# Designing an antibody against a staphylococcal DnaD domain protein

Target, a DnaD domain protein from Staphylococcus: KKKEEEYKNKEEEREAVFSSSIKYIIANLDDKLTPNQMEQLGFAIDDIGTNAYEVVKVGVEYTKSKSAHGGYLIKVLNNWAKENVKTKEDAEKKIAPRKNTTDDVIAQMKKEMSND

Starting antibody Fv, numbered sequentially along each chain: VH: DVQLQESGPSLVKPSQTLSLTCSVTGDSSTSLDWSWIRKFPGNRLEYMGYVDGDGDTYYNPSLKSRISITRDTSKNQYYLDLNSVTTEDTATYYCANSDFTYWGQGTLVTVSA VL: DIVLTQSPATLSVTPGNSVSLSCRASQSVSQLLHWYQQKSHESPRLLIKFVFLLNSGIPSRFSGSGSGTDFTLSINSVETEDFGMYFCQQDIELPLTFGGGTKLEIK

All structures and binding outcomes here are computed predictions, not measurements.

## The light-chain loops

What does light Phe50Val do? The starting design is the incumbent, and its Phe50, in CDR-L2, rests against target Ser19, Ile22, Lys23, Ile26 and Met38. Predicted affinity falls sharply. The model cannot place the variant reliably, probably because valine is too small to cover this largely nonpolar patch.

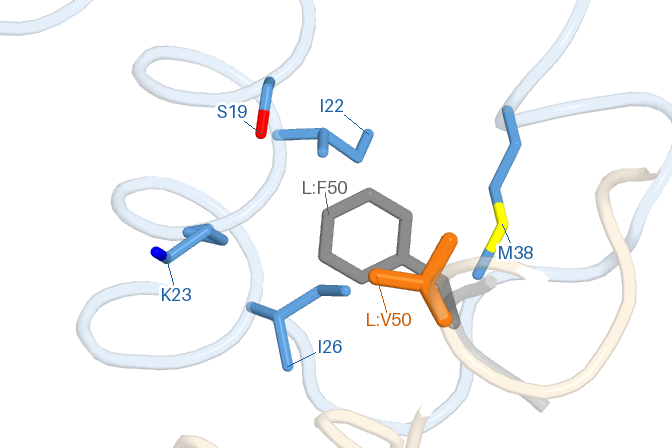
Light Phe50Val by target Ser19, Ile22, Lys23, Ile26 and Met38, with the old side chain gray, the new one orange and target residues blue. Each close-up shows one of several predicted models, with close polar atoms joined by dashes; the text follows the consensus of the predictions, so the two can differ.

How does light Ser30Asp fare, where the CDR-L1 serine grazes target Ile26 and Asp31? It ranks lower. The new aspartate lies against target Asp31, and their like charges presumably repel.

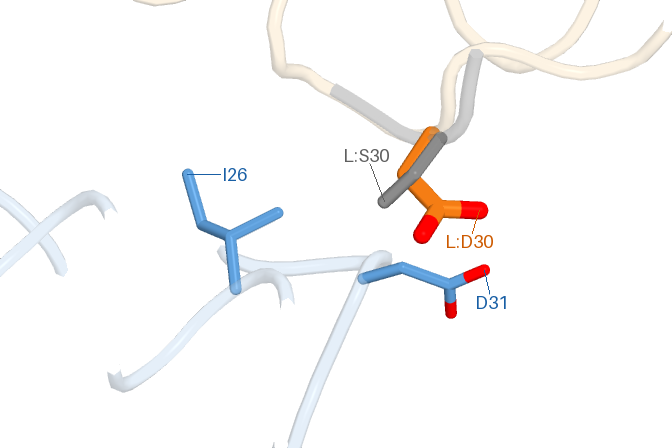
Light Ser30Asp beside target Ile26 and Asp31.

What about light Ser30Thr with light Asp91Val? Ser30 is peripheral, while Asp91, in CDR-L3, meets target Lys23 through a salt bridge and a backbone hydrogen bond. The pair is computed to be strongly unfavorable. No dependable pose emerges. Losing the charge pair is the likelier cause, though neither change is tested alone.

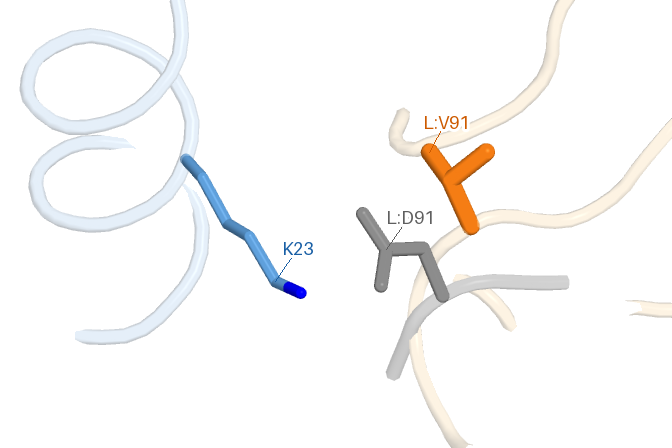
Light Asp91Val beside target Lys23.

## The heavy-chain edge

What follows from heavy Ser28Arg and heavy Tyr102Trp, whose original residues brush target Asn9 and Glu12, respectively? The ranking hardly moves, and the incumbent stays. The larger side chains lie more fully against those same partners, so extra contact here seems to add little.

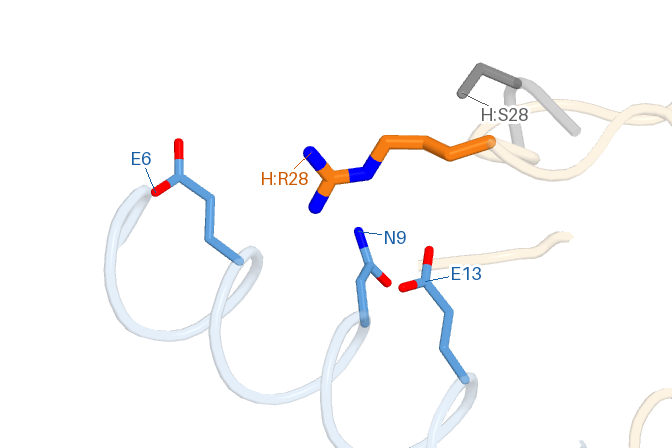
Heavy Ser28Arg near target Glu6, Asn9 and Glu13, with the old binder laid onto the new pose.

## Around CDR-L1 and CDR-L2

How do light Lys49Tyr and light Phe52Val fare together? Framework Lys49 skims target Phe18 and Ser19, while Phe52 leans on target Pro35 and Met38. By the model, the variant is far less likely to bind. Its placement is uncertain. Removing either the ring at 52 or the charge at 49 could be responsible.

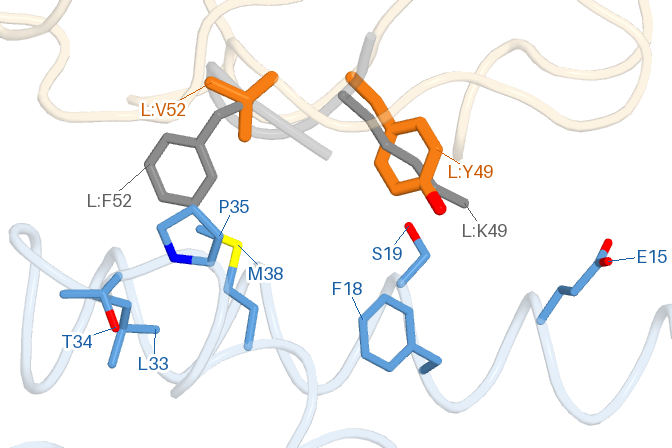
Light Phe52Val and Lys49Tyr near target Glu15, Phe18, Ser19, Leu33, Thr34, Pro35 and Met38.

What happens with light Gln31Lys and light Phe52Trp? Gln31 lies along target Ile26, Asp31, Lys32 and Leu33, hydrogen-bonding to the Leu33 backbone, and Phe52 covers target Pro35 and Met38. The combination ranks far lower. There is no trustworthy pose to inspect. Lysine may not reproduce glutamine's hydrogen bond, or tryptophan may be too bulky.

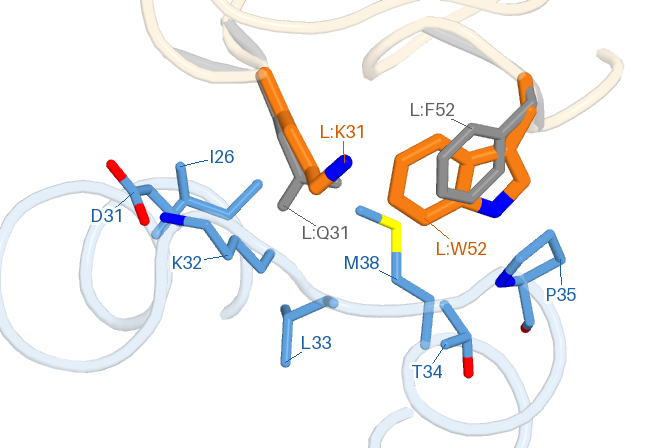
Light Gln31Lys and Phe52Trp, laid onto the earlier pose, near target Ile26, Asp31, Lys32, Leu33, Thr34, Pro35 and Met38.

What is the effect of heavy Ser28Ile with light Leu32Phe? The serine grazes target Asn9, and the leucine sits against target Lys23 and Ile26. Predicted affinity falls steeply. Phe32 keeps those partners and Ile28 brushes target Glu12, but the binder shifts: light Gln31 reaches target Met38, while light Asp91 stops pressing against target Lys23. The ring may crowd this spot, although the heavy change could contribute.

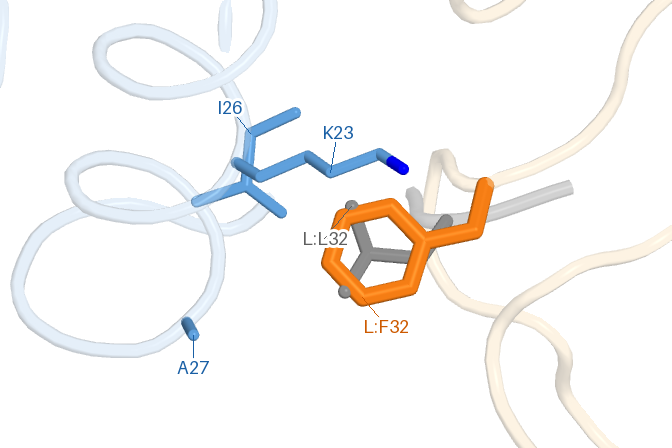
Light Leu32Phe beside target Lys23, Ile26 and Ala27.

What does light Phe50Ile do at the patch around target Ile22, Ile26 and Met38, where the ring sits? It is expected to reduce affinity greatly. As with valine, the model finds no convincing pose, suggesting that hydrophobicity alone cannot replace a broad, flat ring.

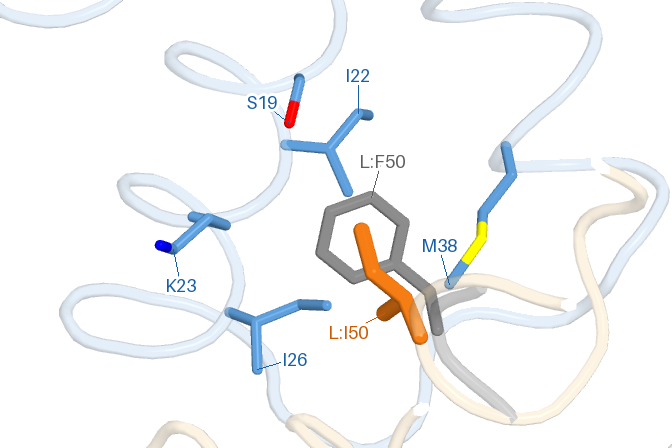
Light Phe50Ile by target Ser19, Ile22, Lys23, Ile26 and Met38.

And light Gln31Ile combined with light Phe50Ile, replacing both the hydrogen bond partner of target Leu33 and that same ring? This too ranks far below the incumbent. No reliable pose results. Since Phe50Ile does as much alone, the trial says little about position 31.

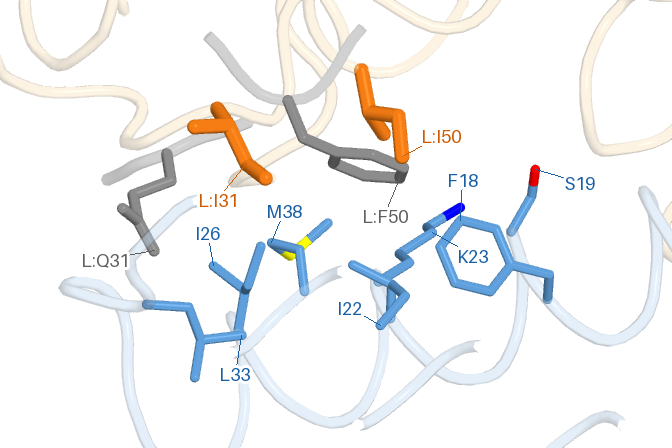
Light Gln31Ile and Phe50Ile near target Phe18, Ser19, Ile22, Lys23, Ile26, Leu33 and Met38.

What comes of light Ser30Lys with light Leu53Met? Ser30 brushes target Ile26 and Asp31, and Leu53 contacts target Phe18 and Met38. Predicted affinity rises, and both changes enter the incumbent. Lys30 hydrogen-bonds to the backbone of target Ala27, Met53 keeps leucine's partners, and light Lys49 gains a hydrogen bond to target Ser19. A positive charge near target Asp31 plausibly helps, as may methionine's flexibility, but the credit cannot be divided.

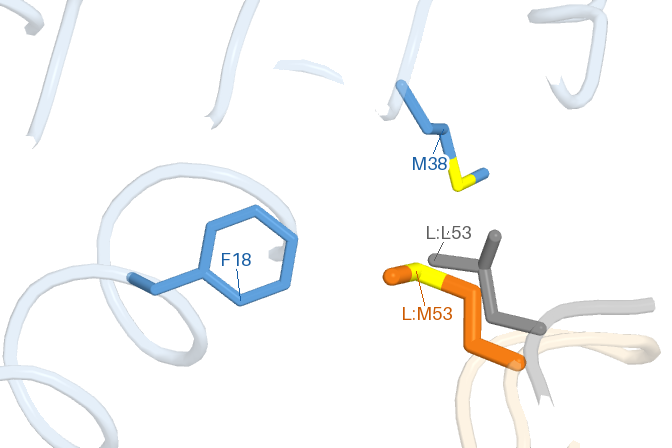
Light Leu53Met beside target Phe18 and Met38.

## CDR-H3 and the far end of CDR-L2

How does heavy Asp99Gln fare, given the aspartate's slight contact with target Ala16 and Ser19? It ranks higher and is carried forward. Glutamine settles against target Ala16, although light Lys49 loses its hydrogen bond to target Ser19. Shedding a negative charge beside this glutamate-rich helix probably helps.

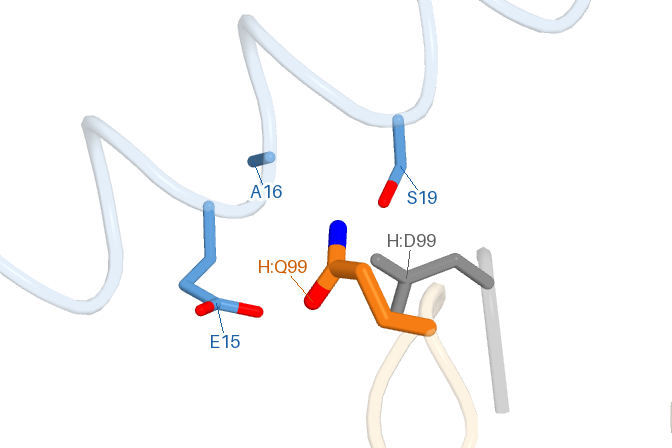
Heavy Asp99Gln near target Glu15, Ala16 and Ser19.

Does light Leu54Arg matter, where the leucine has no lasting contact with the target? Predicted affinity is essentially unchanged, so leucine stays. Arginine finds no steady partner either, which likely explains the indifference.

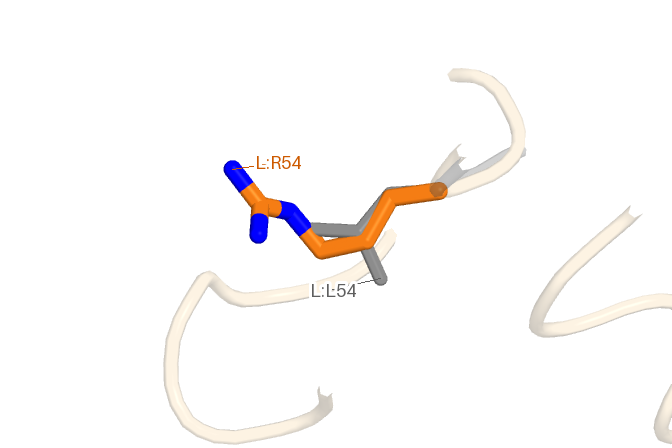
Light Leu54Arg, with no target residue close enough to draw.

## CDR-H1

What about heavy Trp34Arg, at another position without steady target contact? The change is computed to be favorable and joins the incumbent. Arg34 forms a salt bridge with target Glu12, the likely source of the gain. Target Glu15 loses a salt bridge with light Lys49 but now contacts heavy Gln99 and hydrogen-bonds to heavy Thr101. Light Gln31 also reaches target Met38.

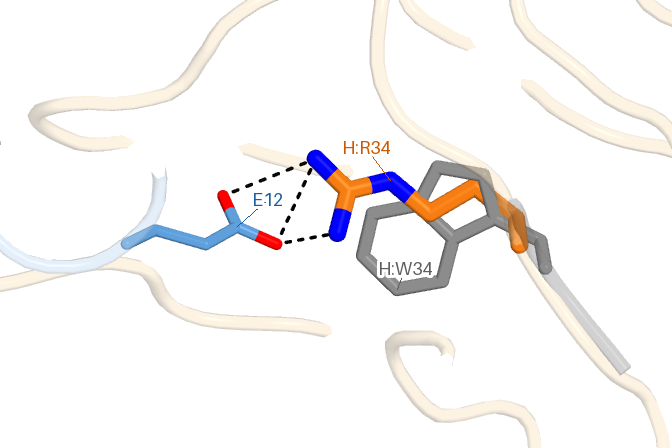
Heavy Trp34Arg beside target Glu12.

## The CDR-L2 aromatics

What does light Phe50Gly do in this incumbent, whose ring still spans target Ser19, Ile22, Lys23, Ile26 and Met38? The variant is much less likely to bind, by the model. Glycine merely grazes target Met38, presumably leaving the patch uncovered.

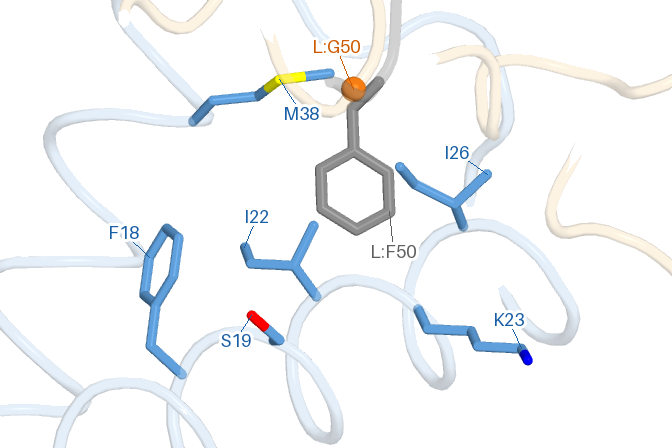
Light Phe50Gly near target Phe18, Ser19, Ile22, Lys23, Ile26 and Met38.

How do light Phe50Ser and light Phe52Tyr fare, with Phe50 on that patch and Phe52 now against target Thr34, Pro35 and Met38? Together they are expected to reduce affinity severely. The binder moves, neither new residue holds a steady contact, and heavy Tyr102 leaves target Glu12. Losing the ring at 50 could account for this, so tyrosine's own effect remains unknown.

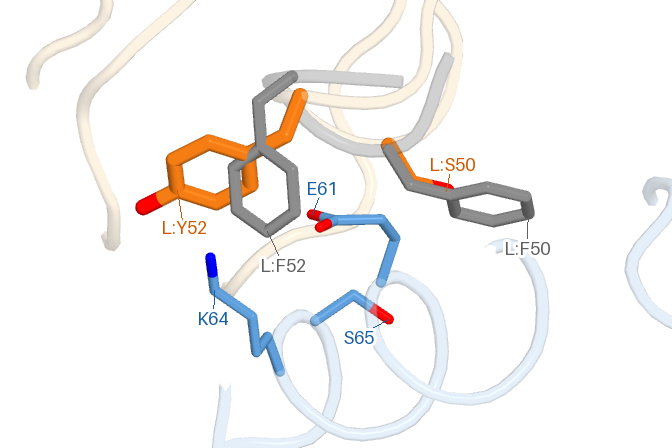
Light Phe50Ser and Phe52Tyr near target Glu61, Lys64 and Ser65, with the old binder laid onto the new pose.

## The heavy-chain loops

What happens with heavy Ser29Gly and heavy Thr101Gln? Ser29 skims target Glu12 and Glu13, while Thr101 hydrogen-bonds to target Glu15. The variant ranks about level, and neither change is kept. Gly29 has no steady contact, and Gln101 touches target Glu15 without the hydrogen bond. Heavy Asp1 meets target Lys8, and heavy Asp27 and Ser28 gain backbone hydrogen bonds with target Asn9, perhaps offsetting the losses.

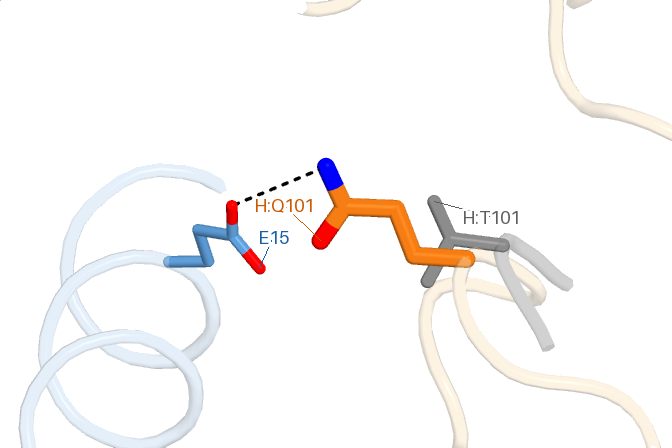
Heavy Thr101Gln beside target Glu15.

## What this target wants

The best design carries light Ser30Lys and Leu53Met with heavy Asp99Gln and Trp34Arg. It ranks far above the start, and its interface is modelled with confidence.

Its sequence: VH: DVQLQESGPSLVKPSQTLSLTCSVTGDSSTSLDRSWIRKFPGNRLEYMGYVDGDGDTYYNPSLKSRISITRDTSKNQYYLDLNSVTTEDTATYYCANSQFTYWGQGTLVTVSA VL: DIVLTQSPATLSVTPGNSVSLSCRASQSVKQLLHWYQQKSHESPRLLIKFVFMLNSGIPSRFSGSGSGTDFTLSINSVETEDFGMYFCQQDIELPLTFGGGTKLEIK

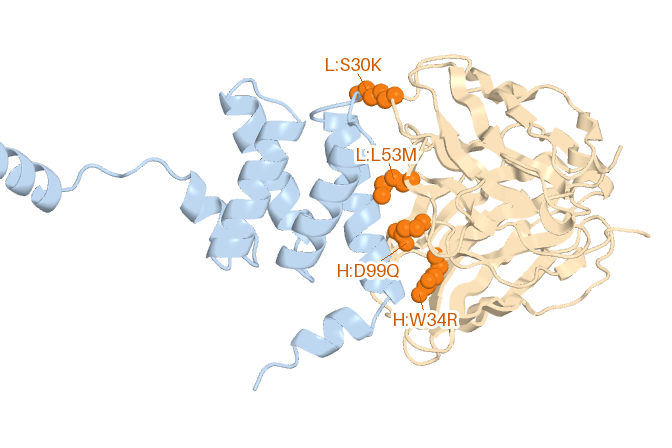
The final complex, with the target pale blue, the binder pale orange and side chains that differ from the start as orange spheres.

Above all, the predictions favor phenylalanine at light 50, over target Ile22, Ile26 and Met38. Beside it, they favor keeping light Phe52 on target Pro35, light Gln31 on the target Leu33 backbone, and light Leu32 and Asp91 at target Lys23, though these positions are tested only in paired changes. Lysine at light 30 and methionine at light 53 are favored as a pair.

Facing the acidic stretch around target Glu12 and Glu15, the predictions favor arginine at heavy 34 and neutral glutamine at heavy 99. They argue against smaller, nonaromatic residues at light 50 and a negative charge near target Asp31. Added bulk at the heavy-chain edge, or a charge with no partner in reach, brings no predicted benefit.